# Substitutions in a minibinder against a Thalassospira DUF3168 protein

The target is a DUF3168 domain-containing protein from Thalassospira.

Target sequence: MSSLDLQKAIVTLLDGVLSCPVYDDVPDDAQYPYVVVDADLVSNSRALDQYRETVMVYLSIWSDYAGRKEVKQIADTIRTATENTRPAMDSGVCENLRFERVTTSKDVDGTTYTGRVTLRAIIRP

Starting minibinder sequence: GRYTISREEFDELYEALKGSPFRIMLAEALASGEMTEDQAYDLMQREVNRAPPYRRELRRLRRRRAQ

A model of the two together, with the target as the first chain:
Amino acid sequence: MSSLDLQKAIVTLLDGVLSCPVYDDVPDDAQYPYVVVDADLVSNSRALDQYRETVMVYLSIWSDYAGRKEVKQIADTIRTATENTRPAMDSGVCENLRFERVTTSKDVDGTTYTGRVTLRAIIRP
Amino acid sequence: GRYTISREEFDELYEALKGSPFRIMLAEALASGEMTEDQAYDLMQREVNRAPPYRRELRRLRRRRAQ
Repeated sequence: MSSLDLQKAIVTLLDGVLSCPVYDDVPDDAQYPYVVVDADLVSNSRALDQYRETVMVYLSIWSDYAGRKEVKQIADTIRTATENTRPAMDSGVCENLRFERVTTSKDVDGTTYTGRVTLRAIIRP
Repeated sequence: GRYTISREEFDELYEALKGSPFRIMLAEALASGEMTEDQAYDLMQREVNRAPPYRRELRRLRRRRAQ
């Protein structure tokens, strides 16, 4: 399944550059900071061609550092690692991965800082 | 427990979370067409079930309705 292979490739890439854990299933005892792969979606109905798909990947950054420094540093590391790259997939080909956008801020609890990162991938399944 | 949110609860959470990074991400993804409303519902439900701040917001909304 190509979306699962893409998720694995992104986790492998980020594990290689981040000093915090990357999860898809957050353990009950997880300690901040960490990054979560929240979802991957085959985006929009506009197909590039019959052989390629656009996949949006949504990540979240979680931090309890008092201020925006940690969440912004993690976001910056993700951006550098994902902007215009081609991570290896077990099956299929990621032709391009890029950093689409990020929002970082104190979250609704008034104490946790989060970032929501959107990546865009073009894959050949 | 596992929470299942209604359409009305999604709408209320969507407004209550205004300004959060999650809400901003959903708004941008919906406006651009990269995400459908059904996909946004699924993400909100996941967040409520895995993130204490969002679970707390749902419980607050439900408590208010019960009164």

All structures and binding outcomes here come from prediction, and none has been measured.

## Step 1: G33L

Binder G33 lies in a loop and makes no stable contact with the target. The G33L variant's predicted affinity is far lower than that of the parent sequence, the best design so far and here the starting one. No reliable binding arrangement emerges. Contacts do not explain this, but the loop may need a backbone conformation that glycine adopts more easily than leucine.

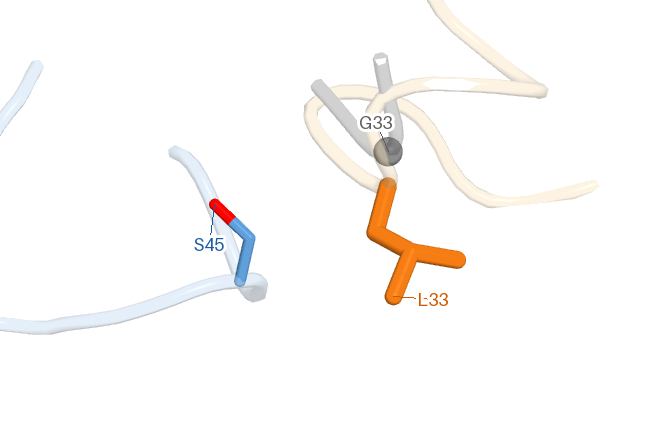
G33L near target S45, with the old side chain in gray, the new one in orange and target residues in blue. The close-ups each come from a single predicted structure, whose polar contacts are dashed; some don't hold up in repeat predictions, and the text doesn't count them.

## Step 2: E47S

Binder E47, in helix 3, forms a salt bridge with target R116 while lying near the like-charged target D38. Computationally, the binder carrying E47S binds much less favorably than the parent sequence. Its placement becomes uncertain. Serine is short and neutral, and losing the salt bridge probably costs more than any relief of repulsion returns.

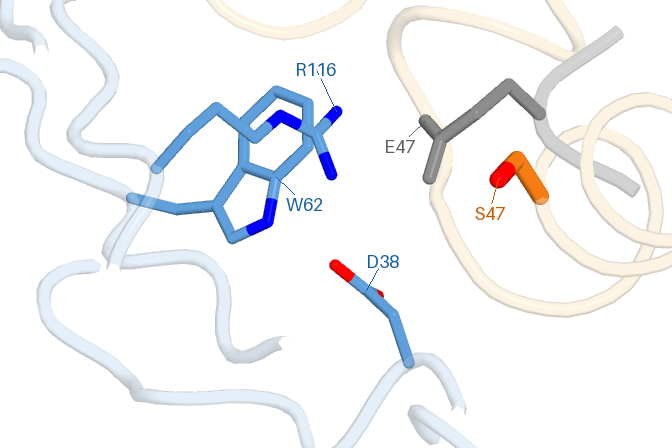
E47S with target D38, W62 and R116.

## Step 3: F22L

Binder F22, in helix 2, rests against target R116. Given F22L, the model expects improved binding, and the variant becomes the parent sequence.

Leucine keeps the R116 contact. Binder R46 gains a salt bridge with target D38, and binder Y54 now meets target W62, while packing is lost between binder E28 and target R101 and between binder Q39 and target L41. The smaller side chain may let the binder settle into a better position.

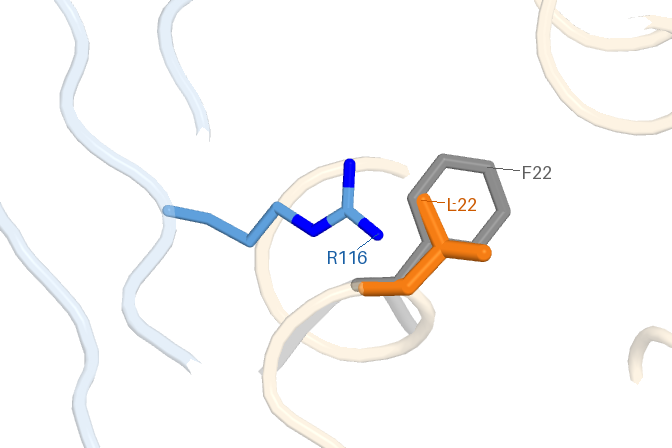
F22L beside target R116.

## Step 4: S20T

Binder S20, a loop residue, only grazes target D107 and V108. The binder bearing S20T is predicted to engage the target more tightly than the parent sequence does, and the substitution is carried forward.

Threonine sits firmly against both residues, and binder E57 also reaches target V108. The added methyl group probably fills space that serine leaves open.

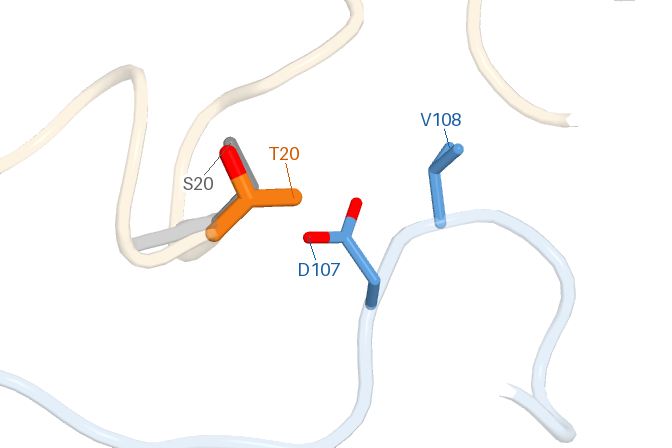
S20T with target D107 and V108.

## Step 5: R50K

Binder R50, in helix 3, contacts target V26 and forms a salt bridge with target D38. The R50K variant's predicted affinity is about the same as that of the parent sequence, which is retained. Lysine preserves the salt bridge but loses the V26 contact, suggesting that this contact contributes little and that either basic residue serves.

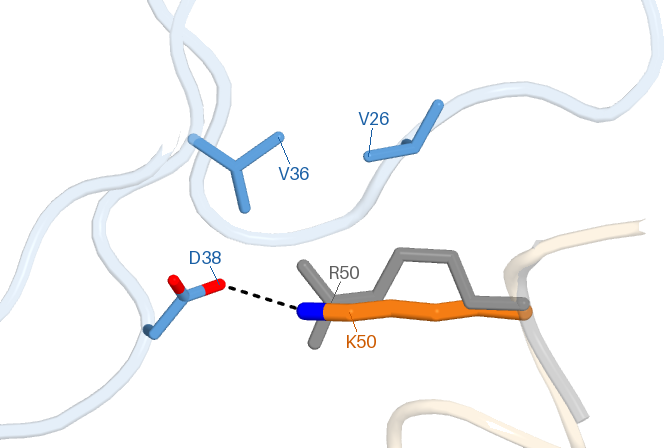
R50K with target V26, V36 and D38.

## Step 6: L22I

Binder L22 lies against target R116. Computationally, the binder carrying L22I binds comparably to the parent sequence and is not adopted. Isoleucine maintains the contact, although binder E57 no longer meets target V108. Together with F22L, this suggests that a medium-sized aliphatic side chain suits the site better than an aromatic ring, wherever it branches.

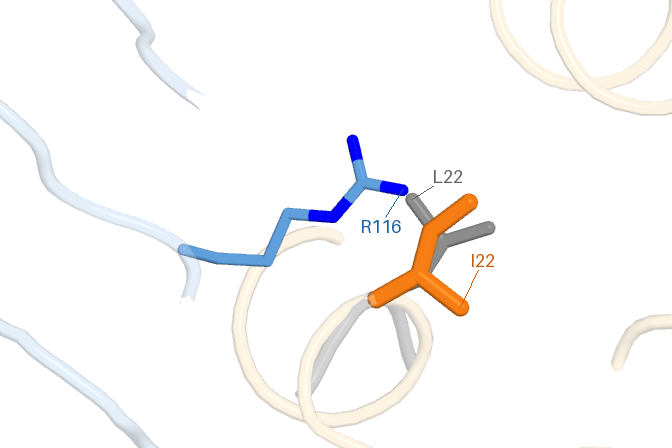
L22I beside target R116.

## Step 7: E34A

Binder E34, in a loop, touches target M56, hydrogen-bonds to target Y58 and forms a salt bridge with target R101, near the like-charged target E100. Given E34A, the model expects greatly diminished binding. The variant has no dependable position on the target. Alanine can form neither polar interaction, so the substitution likely removes an anchor.

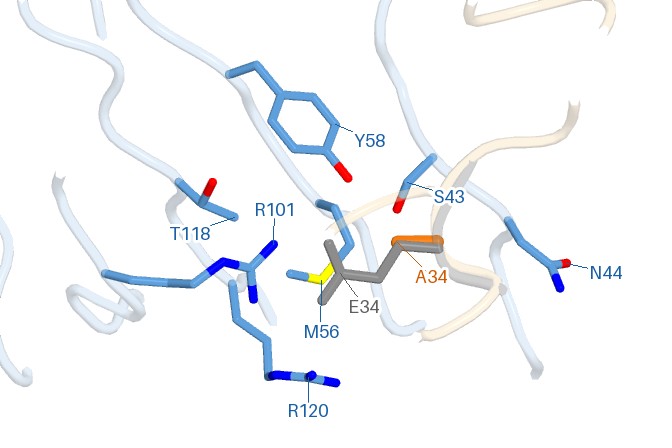
The E34A variant overlaid on the parent's pose, with target residues including M56, Y58 and R101.

## Step 8: Y54F

Binder Y54, in helix 4, contacts target W62, D107 and V108 and hydrogen-bonds to D107. The binder bearing Y54F is predicted to engage the target far less tightly than the parent sequence does.

The ring still meets W62 and D107, but the hydrogen bond and the V108 contact disappear, and binder T20 loses its contact with target D107. The two side chains differ only by a hydroxyl, which appears to hold this part of the interface together.

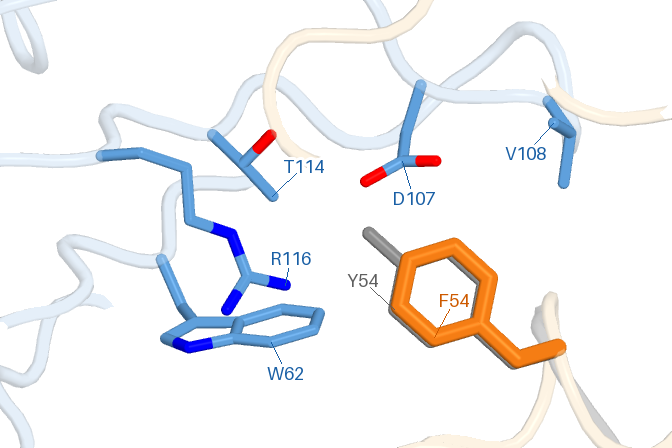
Y54F with target W62, D107, V108, T114 and R116.

## Step 9: L43F

Binder L43, in helix 3, makes only marginal contact with target D38. The L43F variant's predicted affinity is higher than that of the parent sequence, so it becomes the new parent, carrying F22L and S20T as well.

Phenylalanine lies against both D38 and Y58 of the target. Its larger ring probably spans a gap that leucine cannot, and offers the tyrosine an aromatic partner.

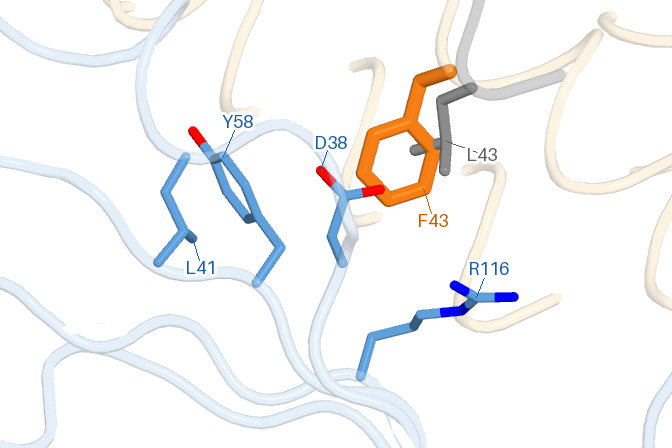
L43F with target D38, L41, Y58 and R116.

## Step 10: L17G

Binder L17, in helix 1, makes a hydrophobic contact with target V108. Computationally, the binder carrying L17G binds less favorably than the parent sequence.

Glycine scarcely reaches V108. Binder Y54 loses a hydrogen bond that it makes to target R116 in the current parent, while binder E34 gains packing with target Y58 and is no longer close to target E100. The likely cost is lost hydrophobic contact, perhaps compounded by glycine's tendency to weaken helices.

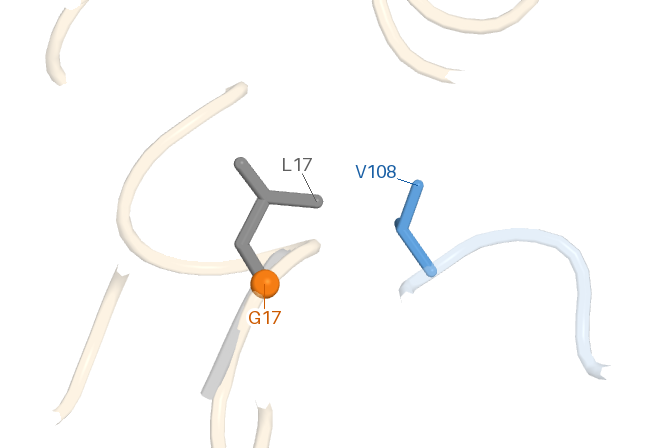
L17G beside target V108.

## Step 11: T20I

Binder T20 sits against target D107 and V108. Given T20I, the model expects essentially unaltered binding, and threonine stays. Isoleucine keeps both contacts without a hydroxyl. Threonine's advantage over serine therefore probably comes from bulk and the branched shape it shares with isoleucine.

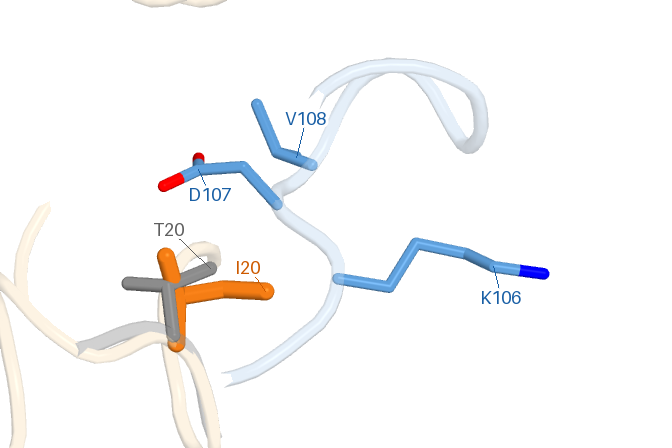
T20I with target K106, D107 and V108.

## Step 12: G19F

Binder G19, in a loop, just brushes target S105. The binder bearing G19F is predicted to engage the target about as tightly as the parent sequence does, and is not kept.

Phenylalanine makes the same slight contact, so its ring presumably points away from the interface. Binder Y54 loses its hydrogen bond to target R116 at no evident cost, suggesting that this bond is dispensable.

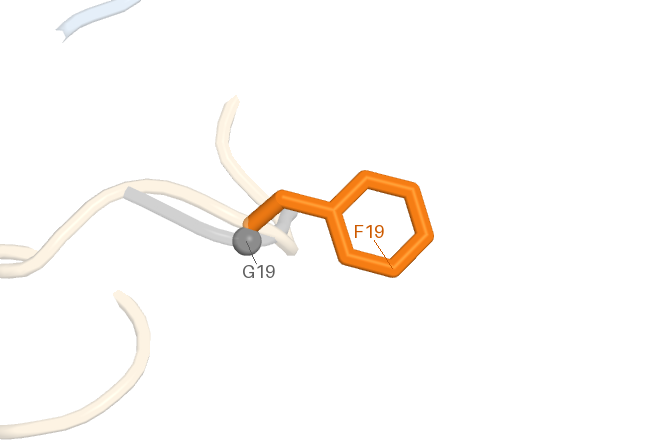
G19F, with no target residue near enough to be drawn.

## Step 13: P21E

Binder P21, in helix 2, nestles against target T103, T104, S105, T114 and R116. The P21E variant's predicted affinity is far below that of the parent sequence. The prediction settles on no clear complex. A long, charged side chain probably fits poorly where the compact proline ring sits, even with R116 nearby, and proline may also shape the start of the helix.

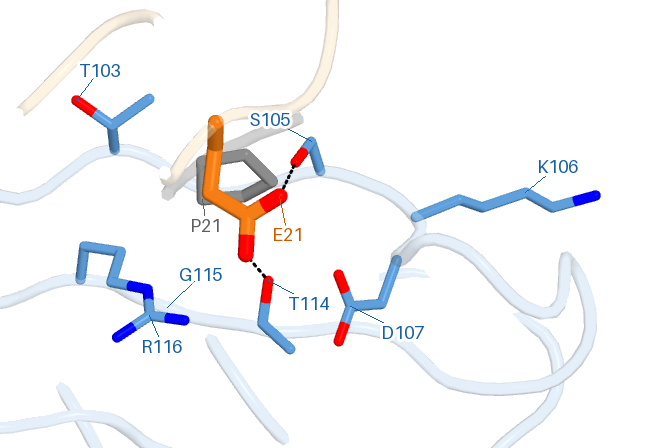
P21E with target residues including T103, S105, T114 and R116.

## Step 14: E34F

In the current parent, binder E34 still contacts target M56, hydrogen-bonds to target Y58 and pairs with target R101, close to target E100. Computationally, the binder carrying E34F binds much less favorably than the parent sequence.

F34 contacts target R46, T54, M56 and R120, and its backbone hydrogen-bonds to target N44. The Y58 and R101 interactions are gone, as are the contacts of binder T20 with target D107 and binder P53 with target W62. With both alanine and phenylalanine faring poorly, the carboxylate seems to be the important feature, and new packing does not replace it.

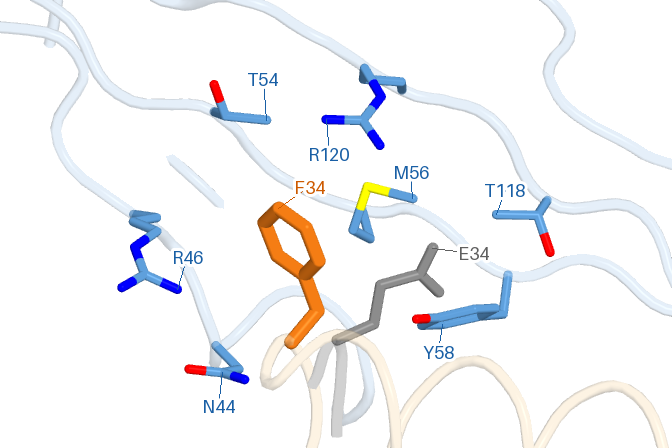
E34F with target residues including N44, R46, T54, M56, Y58 and R120.

## Step 15: Q39H

Binder Q39, in helix 3, hydrogen-bonds to the backbone of target S43. Given Q39H, the model expects binding that is largely unchanged, and the parent sequence stands. Histidine loses the bond and only skims target V42. The bond probably adds little, perhaps because water can satisfy the same groups.

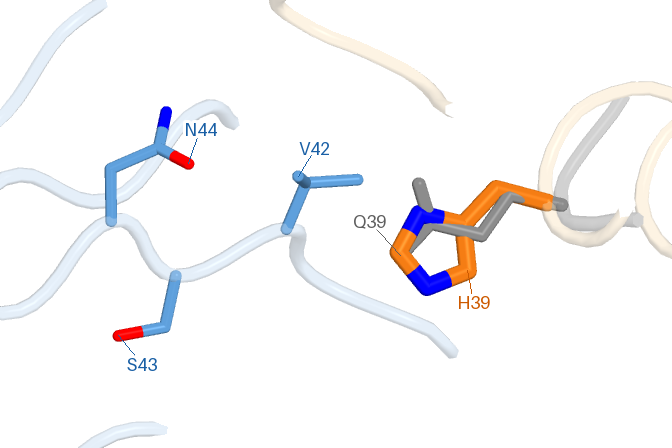
Q39H with target V42, S43 and N44.

## Step 16: E47Y

Binder E47 retains its salt bridge with target R116. The binder bearing E47Y is predicted to engage the target much less tightly than the parent sequence does. No convincing bound position is found. Small serine and large tyrosine both incur a heavy penalty here, which points to the missing negative charge as the shared cause.

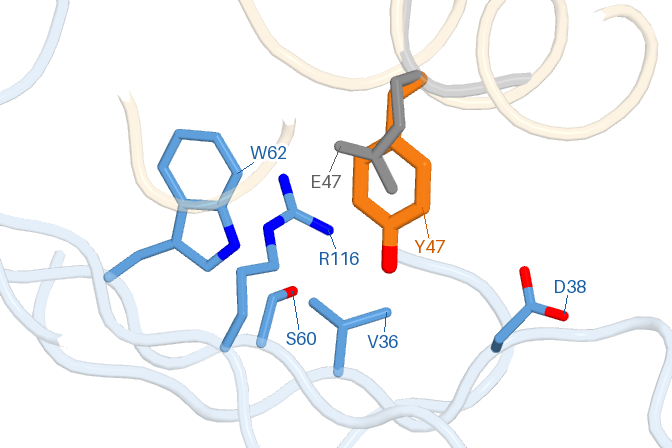
The E47Y variant overlaid on the parent's pose, with target residues including D38, W62 and R116.

## Step 17: Y54F

Y54F is now applied to a parent that includes L43F, in which binder Y54 contacts target W62, D107 and V108 and hydrogen-bonds to target D107 and R116. The variant's predicted affinity is far lower than that of the parent sequence.

F54 keeps only the W62 contact, and binder T20 separates from target D107 and V108. Binder E34 gains packing with target Y58 and leaves the vicinity of target E100, and binder R50 gains packing with target D38, but these changes do not compensate. The hydrogen bond to D107 is lost in both Y54F variants, making it the likeliest reason the hydroxyl matters.

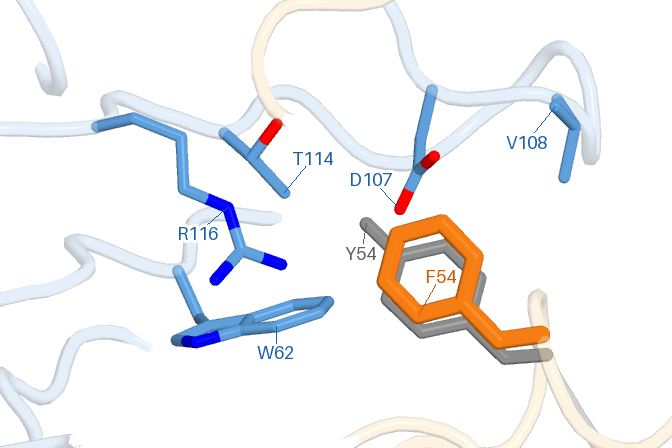
Y54F in the L43F background, with target W62, D107, V108, T114 and R116.

## Step 18: F43K

Binder F43 rests against target D38 and Y58. Computationally, the binder carrying F43K binds far less favorably than the parent sequence. Its position on the target is left unresolved. Although lysine could in principle pair with D38, it lacks the broad nonpolar face of the ring and may be repelled by the nearby target R116.

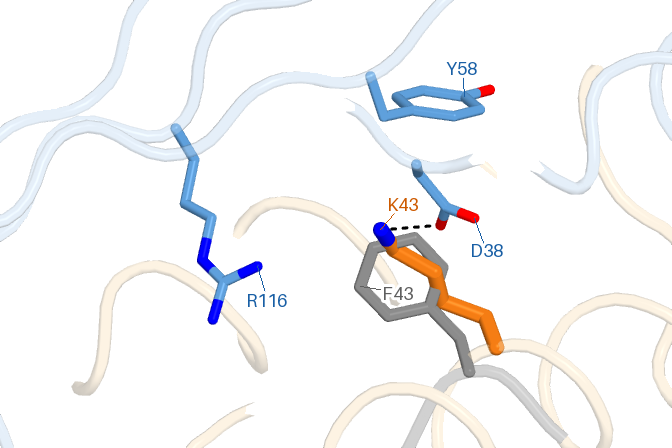
F43K with target D38, Y58 and R116.

## The design carrying F22L, S20T and L43F

The best design overall is the parent sequence established in step 9. It is predicted to bind far better than the starting design, and its interface is modelled with confidence.

Final minibinder sequence: GRYTISREEFDELYEALKGTPLRIMLAEALASGEMTEDQAYDFMQREVNRAPPYRRELRRLRRRRAQ

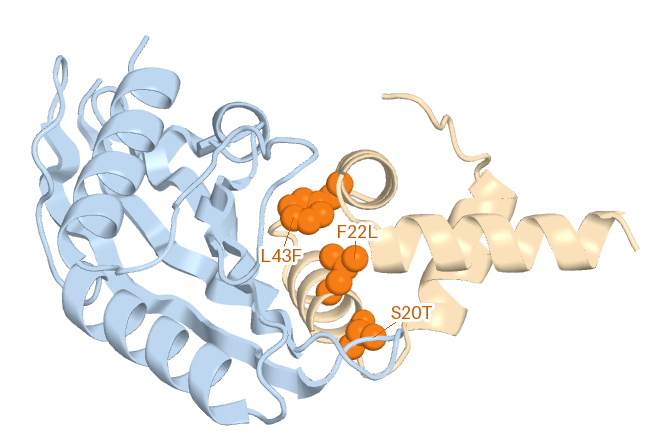
The final complex, with the target in pale blue, the binder in pale orange and the side chains changed from the start as orange spheres.

## What the predictions favor against this target

The predictions favor a set of polar anchors. Binder position 34 calls for glutamate, which reaches target Y58 and R101, and position 47 for glutamate opposite target R116. Position 54 calls for tyrosine, with its ring against target W62 and its hydroxyl bonded to target D107. Every replacement tried at these sites causes a large predicted loss.

Around these anchors, the predictions favor closely fitting side chains. On the binder, these are proline at 21 against the target strand from T103 to S105, leucine or isoleucine at 22 beside target R116, and phenylalanine at 43 against target D38 and Y58. Leucine at 17 and threonine or isoleucine at 20 cover target V108. Binder position 50 accepts arginine or lysine, and positions 19 and 39 tolerate the substitutions tried without gain.

The changes to avoid in the binder are removing the anchoring carboxylates or the tyrosine hydroxyl, placing glutamate at 21 or lysine at 43, stripping the side chain from 17, and replacing the loop glycine at 33 with a bulky residue such as leucine.